The target was an acyl-CoA thioesterase from Alphaproteobacteria.

Target sequence: MRAGLPAGRQPGEAAMNRMHPSAPDLRDRAVFGFFTEESLRIADLDINGHVNNVAFIQLMENARNQFIDTQTPLKRSEKMTFMLVKFDVNFIGQLHYPGKVESACRVLELGRSSLTFGQALFDGARCAATARAVIVNVDRAAQKATPFTESGRLALEALLSIGGVR

Starting minibinder: MDEEPKEIRLRIYFFFNEEDMREFLEDNGDDDDSSFSPPLSPEEYESLYESVRRYFEQKLGHFGLFFVIQIQFLRVAP

Co-folded model of the target and the binder:
């Protein structure tokens, strides 16, 4: 059946879950295989003593960069970079100083020139935020999206599978 | 709020040019008046919006990129 409006979806899928299996629950720690641990800092607090929302965004950006640098063959150069084109964040709960947080990151989708990350911030067992981030491979001079190389695409495709042990 | 936990959804879209941003805004119609958001005071809403705007403006200003920020408040179902 077709995406979106199929009347004859998989048995049980229409009754239990109207989403594709490729849309994992990012609040569930088990859907991730890559985590970074970060200590929260007093500089991350807003005037009311809460960890500010920009700090959440920075933690997530750091995790995306670390994922790219350590889990993929993708490279930044004077000619090529990555540009965030969509960032969709749910702020679920507060983070508290002092403390540590785990920033989780995984690949959800791969396009011709784009990569979609699923992300979450965990304070122990508690999920404080989730996000979806779409980055695009960009030719700096042209300021245009450019396809991943064949080898880059193959490596990224390997990261789409759920349950890769990390 | 004493009744239920609530989530804040922040969505940010980035564009290489103003024309693409304009097309995005046309597709989203005139529903940007949803700033009527009970979980945050107008001051808290503006503070969140402005802090995110400044962050991305500083980060992206050298590239001349355009962006749109949308903030929505969600009631968490039990």
């Amino acid at each position: 059946m077709r995406a979106g409006l199929p009347a004859g979806r998989q048995p049980g899928e229409a009754a239990m879950n109207r989403m594709h299996p490729s849309a994992p629950d990012l609040r569930d720690r088990a859907v991730f295989g890559f985590f970074t641990e970060e200590s929260l800092r007093i500089a991350d607090l807003d005037i009311n003593g809460h960890v500010n929302n920009v700090a959440f965004i920075q933690l997530m950006e750091n995790a995306r960069n670390q994922f790219i640098d350590t889990q993929t063959p993708l490279k930044r150069s004077e000619k090529m970079t990555f540009m965030l084109v969509k960032f969709d964040v749910n702020f679920i709960g507060q983070l508290h100083y002092p403390g540590k947080v785990e920033s989780a990151c995984r690949v959800l989708e791969l396009g011709r020139s784009s990569l979609t990350f699923g992300q979450a911030l965990f304070d122990g067992a508690r999920c404080a935020a989730t996000a979806r981030a779409v980055i695009v491979n960009v030719d700096r001079a042209a300021q245009k999206a450019t396809p991943f190389t064949e080898s880059g695409r193959l490596a990224l495709e390997a990261l789409l599978s759920i349950g890769g042990v990390r | 709020m004493d009744e239920e936990p609530k989530e804040i959804r922040l969505r940010i879209y980035f564009f290489f040019n103003e024309e693409d941003m304009r097309e995005f805004l046309e597709d989203n119609g005139d529903d940007d008046d949803s700033s009527f958001s009970p979980p945050l005071s107008p001051e808290e809403y503006e503070s969140l919006y402005e802090s995110v705007r400044r962050y991305f403006e500083q980060k992206l200003g050298h590239f001349g990129l355009f962006f749109v920020i949308q903030i929505q408040f969600l009631r968490v179902a039990p």

All structures here were modeled, and every effect on binding is a prediction drawn from them, not a measurement.

Next to the template (the best design so far, initially the starting minibinder), the K6L/R9T/F14W variant was predicted to bind far worse. In the binder's first strand, position 9 traded a salt bridge with target D88 for a hydrogen bond to N90. W14 extended its contacts from target L84 and V85 to K86 and F87, loop residue 6 remained marginal, and the binder shifted. Broader contact evidently did not guarantee a better fit.

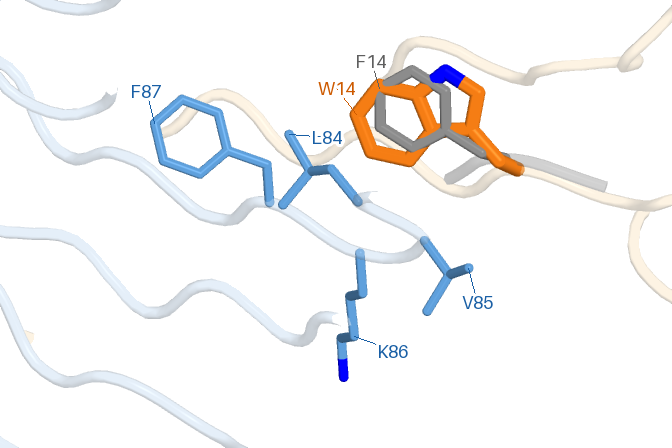
F14W beside target L84, V85, K86 and F87, with the old side chain gray, the new one orange and target residues blue. Here and below, any dashes link polar atoms that lie close in one sampled model; the text follows the consensus of the predictions, so the two can differ.

When L10Q/D31E was assessed, the variant was predicted to bind much less strongly than the template. Q10 kept the backbone hydrogen bond to target V89 and the contact with F91, but the pose moved. Helix residue 31 had no lasting contact in either form, so the likelier cost was a polar amide on a hydrophobic patch.

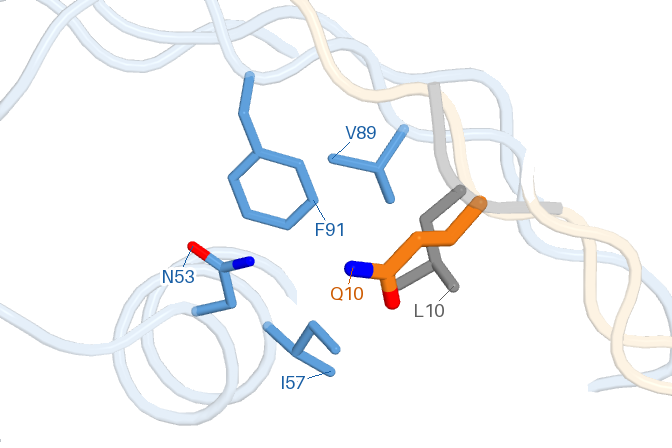
L10Q with target N53, I57, V89 and F91.

With Y13E/F16D/Y55M, predicted binding deteriorated. Strand residue E13 gained a salt bridge to target K86, while loop residue 16 let go of M83, V138 and Q143. In the binder's second helix, M55 still met target V54 and I57 but lost tyrosine's contact with Q58 and hydrogen bond to E61. Those losses may have outweighed the new charge pair.

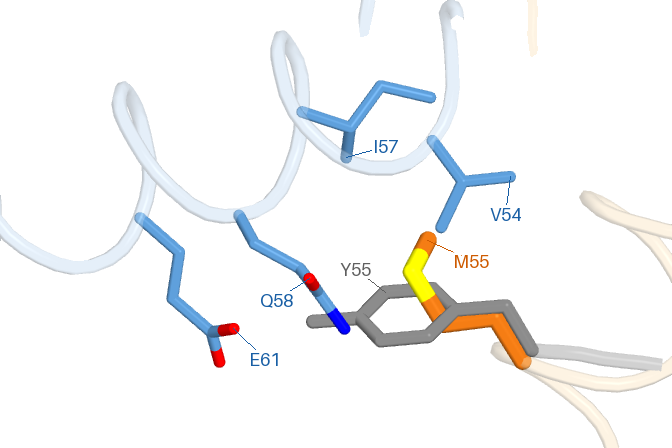
Y55M with target V54, I57, Q58 and E61.

Against the target, R11V/F16P made for a better predicted binder. V11 lay against target K86 as well as D88, and binder R9 and L10 gained contacts with N90 and V89, respectively. Valine suits a strand and removed a positive charge near target K86, which may have helped. P16 gave up all of phenylalanine's contacts, suggesting they were dispensable. This variant became the template.

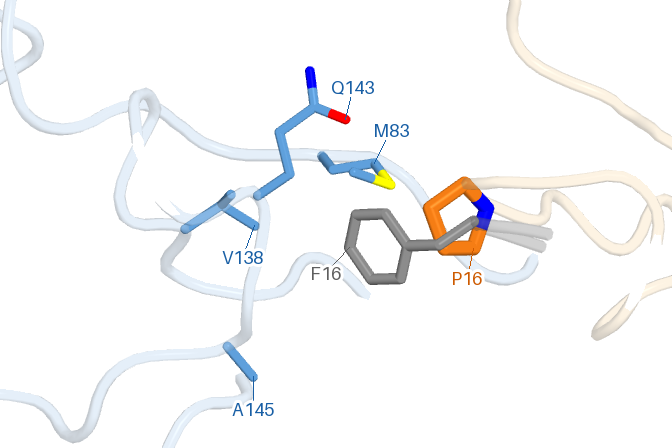
F16P with target M83, V138, Q143 and A145.

R9M/F14L was strongly unfavorable for predicted binding. M9 touched target D88 but lost the salt bridge and the contact with N90. L14 preserved phenylalanine's contacts with target L84 and V85, although the binder shifted. The missing charge pair was the most visible cost, but neither replacement was tested alone.

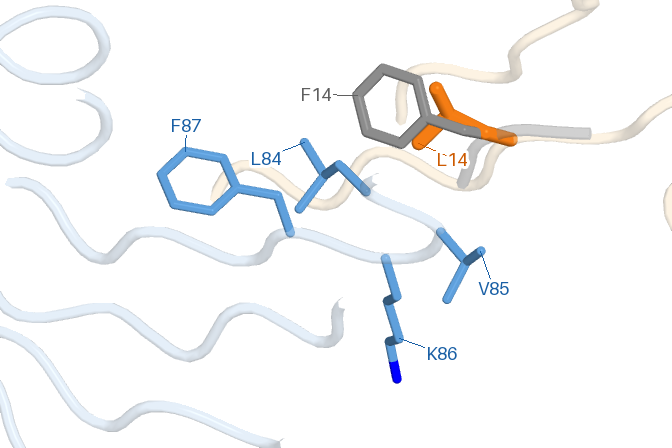
F14L with target L84, V85, K86 and F87.

Judged against the template, I8F/R9S/L10M conferred diminished predicted binding. F8 and M10 kept their backbone hydrogen bonds and their packing on target F91, in an altered pose. S9 reached target N90 but could not form the salt bridge to D88, again pointing to the value of the arginine.

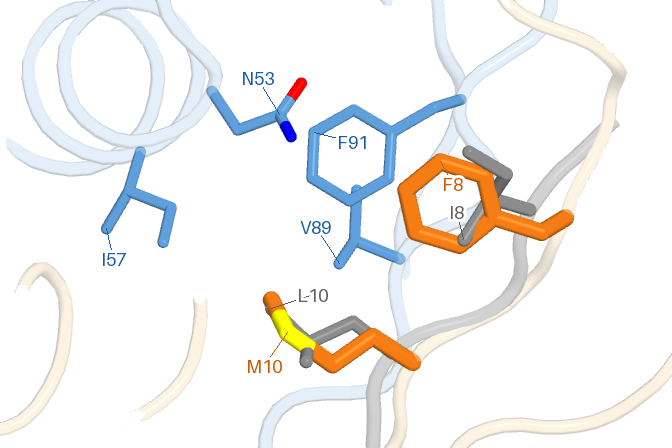
L10M and I8F with target N53, I57, V89 and F91.

Next to the template, the F14W/L48I/V52I variant was predicted to bind far worse. W14 again spread across target L84 through F87, and again the binder moved. In the second helix, I48 lost leucine's contact with target N53, while I52 stayed on I57. Two poor results with tryptophan suggested that it was too bulky for this site.

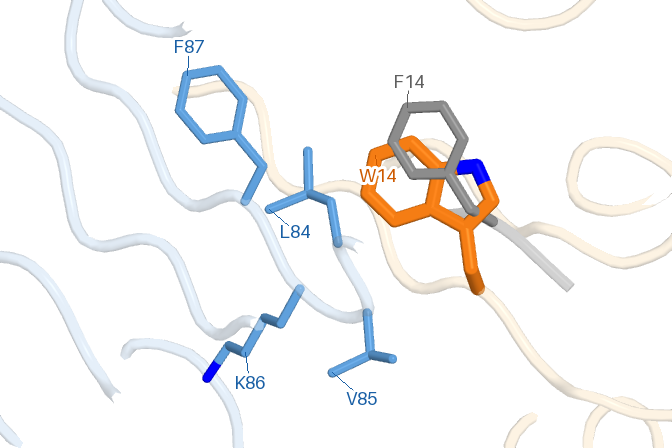
F14W with target L84, V85, K86 and F87.

Once assessed, the F14T/L48P variant was expected to bind less strongly than the template. T14 exchanged packing on target L84 and V85 for a hydrogen bond to the L84 backbone, and P48 only grazed N53. Reduced hydrophobic cover and a proline within a helix were both plausible costs.

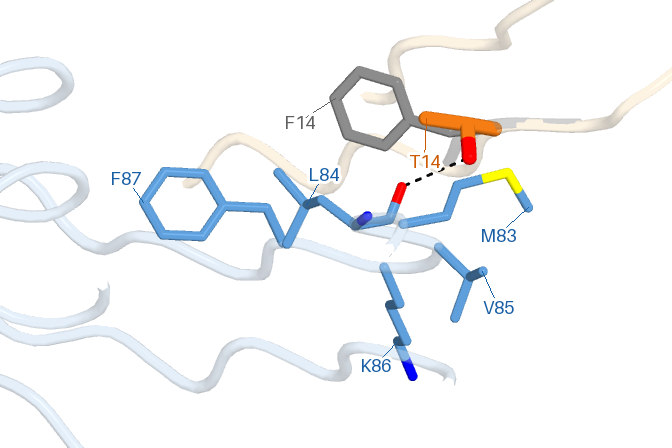
F14T with target M83, L84, V85, K86 and F87.

With L10M/F14Y/F56A, predicted binding deteriorated sharply. M10 added a contact with target I57, and Y14 kept phenylalanine's partners. In the second helix, however, A56 no longer reached target I57, and the pose changed. Removing the large ring may have left a gap that methionine could not fill.

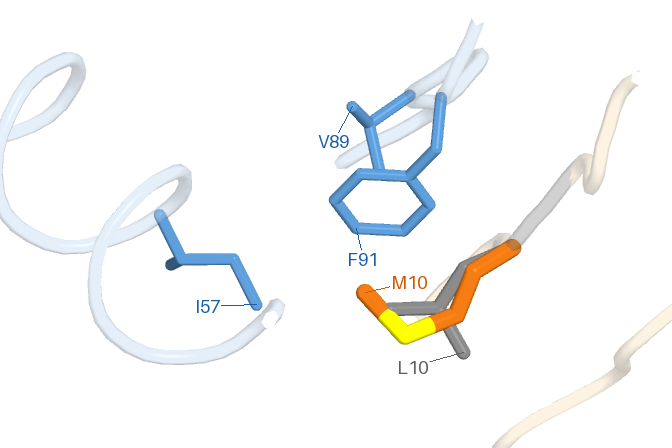
L10M with target I57, V89 and F91.

Against the target, K59Y/L74P made for an essentially unchanged predicted binder, and the template was kept. Helix residue 59 swapped its salt bridge with target E61 for a hydrogen bond, which appeared to be an adequate substitute. In the second strand, residue 74 lost only a faint contact with target N90.

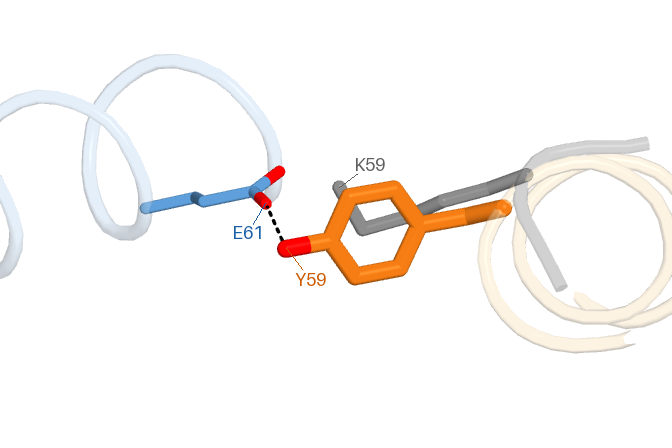
K59Y with target E61.

K6R/L10I/Y55R was strongly unfavorable for predicted binding. R6 remained peripheral, and I10 kept its backbone hydrogen bond but stopped packing on target V89. R55 retained only target V54, losing I57, Q58 and the hydrogen bond to E61, and the binder shifted. Like methionine earlier, arginine seemed unable to reproduce tyrosine's combination of a broad ring and a well-placed hydroxyl.

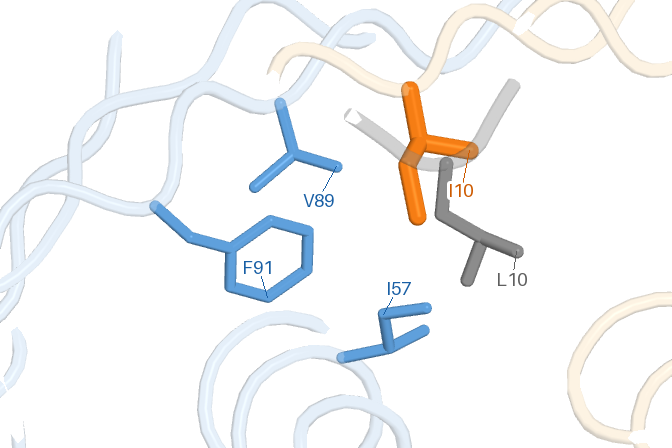
L10I with target I57, V89 and F91.

Judged against the template, I8F/F14I/V52I conferred no real change in predicted binding and was not adopted. F8 added target N53 to its contact with F91, and I14 held L84 and V85. I52 left target I57 and only brushed V54, while binder R9 and L10 lost their packing on N90 and V89. Gains and losses may have canceled, but position 14 evidently did not require an aromatic ring.

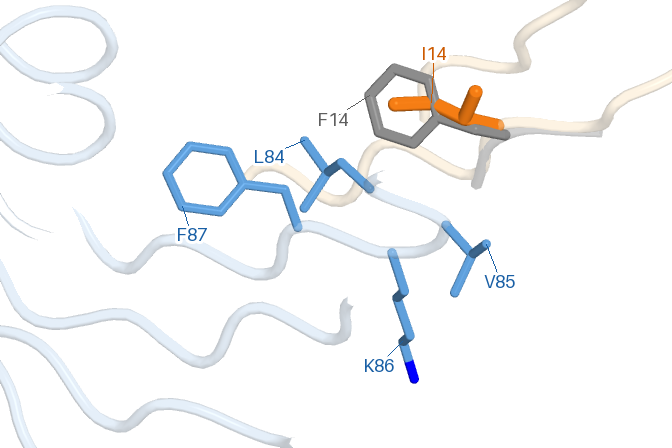
F14I with target L84, V85, K86 and F87.

Next to the template, the I8L/F14Y variant was predicted to bind far worse. L8 kept isoleucine's interactions with target F91, and Y14 added K86 to L84 and V85. The contacts did not explain the drop, although tyrosine at 14 had now appeared in two very poor variants.

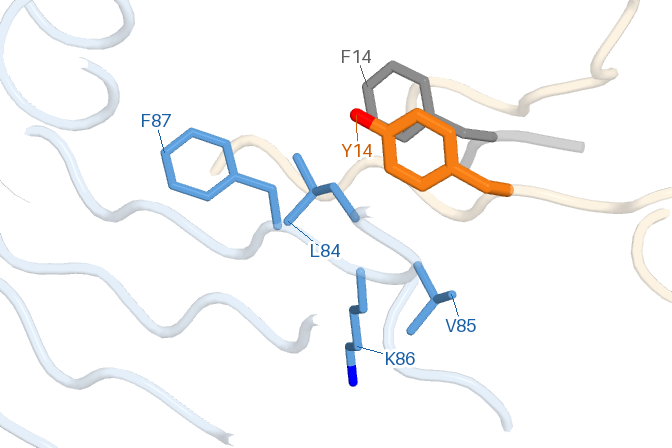
F14Y with target L84, V85, K86 and F87.

On assessment, the P16N/F56Y variant was predicted to bind about as strongly as the template, which stayed in place. N16 picked up target M83, while Y56 exchanged firm packing on I57 for light touches on I57, E61, L84 and F87. The pose moved, and binder R9 lost its contact with target N90. Tyrosine seemed tolerable at 56, perhaps because it preserved the ring.

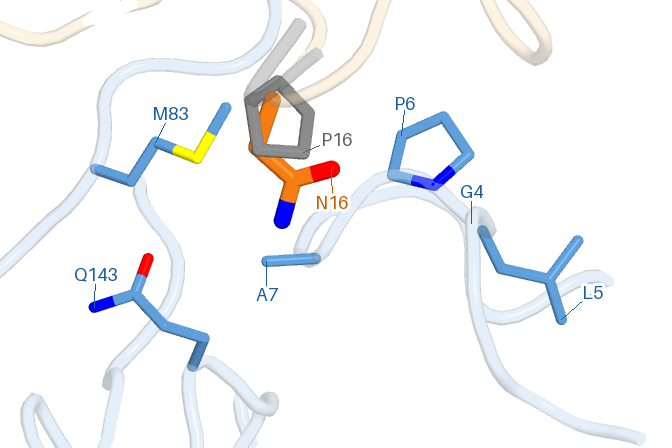
P16N with target M83, Q143 and G4 through A7.

With E7R/V11Y, predicted binding deteriorated sharply. R7 still lay against target I92 but lost the salt bridge to R27, putting a positive charge where a negative one had paired. Y11 kept target D88 but lost K86, and the binder shifted. Either the charge reversal or the bulkier strand residue could have been responsible.

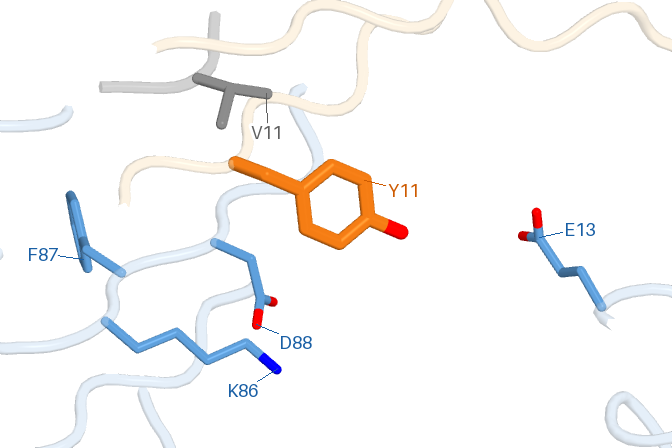
V11Y with target E13, K86, F87 and D88.

Against the target, K6P/L48I/F66D made for a better predicted binder. P6 only skimmed target F91, I48 kept the contact with N53, and loop residue 66 had no lasting contact before or after. The pose adjusted, bringing binder P5 onto target Q94 and binder F67 onto M83, while L10 lost its packing on V89. The benefit may have been indirect, with proline stiffening one loop and aspartate suiting solvent exposure in another. All three replacements entered the template.

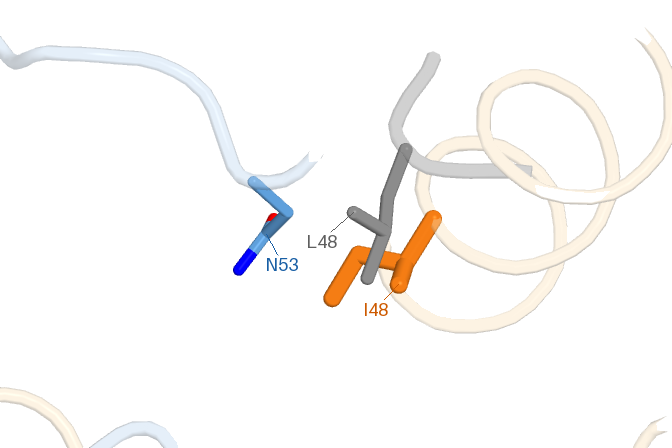
L48I with target N53.

D27E/L65I was unfavorable for predicted binding. Helix residue 27 made no lasting contact, and loop residue I65 stayed on target M83. Elsewhere, binder I12 lost its packing on target F87 and binder F67 left M83, although L10 regained V89. Branching nearer the backbone at 65 may have disturbed the loop.

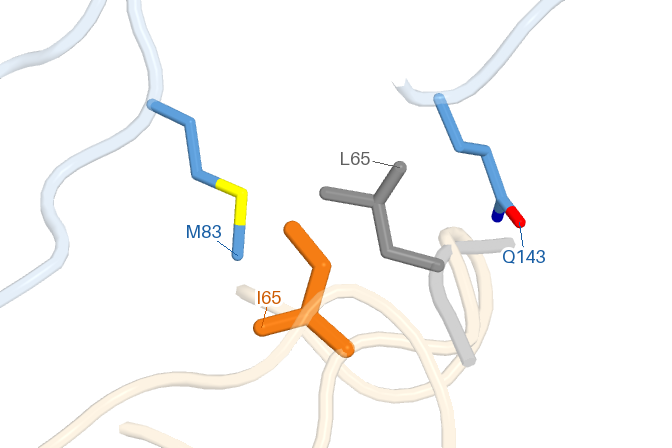
L65I with target M83 and Q143.

Judged against the template, I12V/P39E/F67P conferred diminished predicted binding. The shorter V12 kept its backbone hydrogen bond to target F87 but lost the side-chain packing, and P67 lost M83. Loop residue 39 remained outside the interface. As in the previous variant, binder L10's return to target V89 apparently did not offset these two hydrophobic losses.

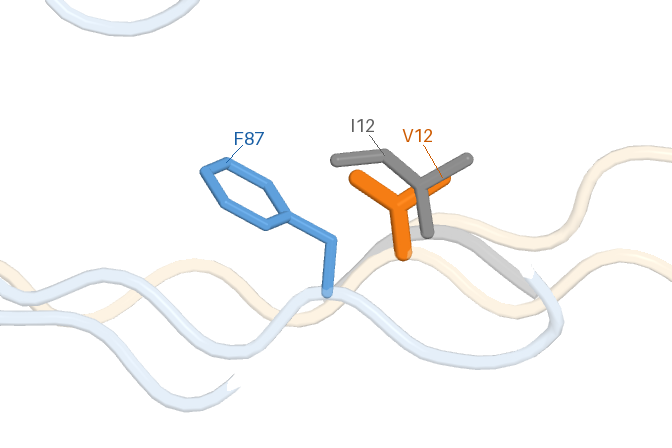
I12V with target F87.

The best design overall carried K6P, R11V, F16P, L48I and F66D. It was predicted to bind better than the starting minibinder, with a confidently modeled interface.

Final sequence: MDEEPPEIRLVIYFFPNEEDMREFLEDNGDDDDSSFSPPLSPEEYESIYESVRRYFEQKLGHFGLDFVIQIQFLRVAP

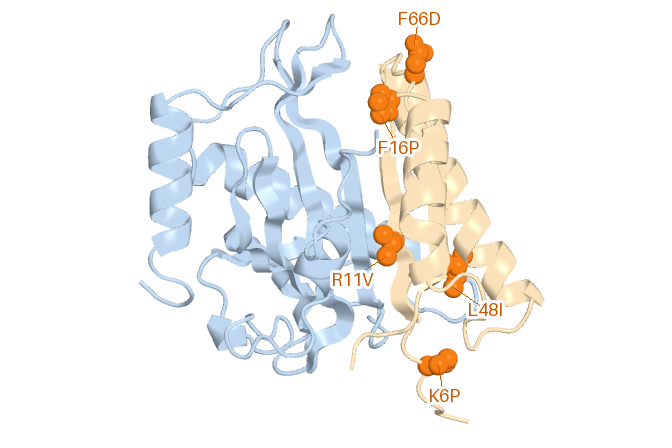
The final complex, with the target pale blue, the binder pale orange and side chains that differ from the start as orange spheres.

The predictions favored a binder strand paired along the target's strand, with backbone hydrogen bonds from binder positions 8, 10, 12 and 14 to target F91, V89, F87 and V85. These positions suited hydrophobic side chains: isoleucine or possibly phenylalanine at 8, leucine at 10, isoleucine at 12, and phenylalanine or possibly isoleucine at 14. Between and beside them, the favored pattern was binder E7 against target R27, binder R9 against target D88, and a compact valine at 11.

On the binder's second helix, the models favored Y55 spanning target V54, Q58 and E61, an aromatic ring at 56 near I57, and a partner for E61 at 59. Aliphatic residues at 48 and 52 covered target N53 and I57, while binder L65 and F67 covered M83. Position 16 needed no target contact.

The predictions argued against tryptophan or tyrosine at 14, replacing binder L10 or Y55, breaking the salt bridges at 7 and 9, and shrinking 12 or 56. Because every variant combined replacements, these preferences remain inferences, strongest where they recurred.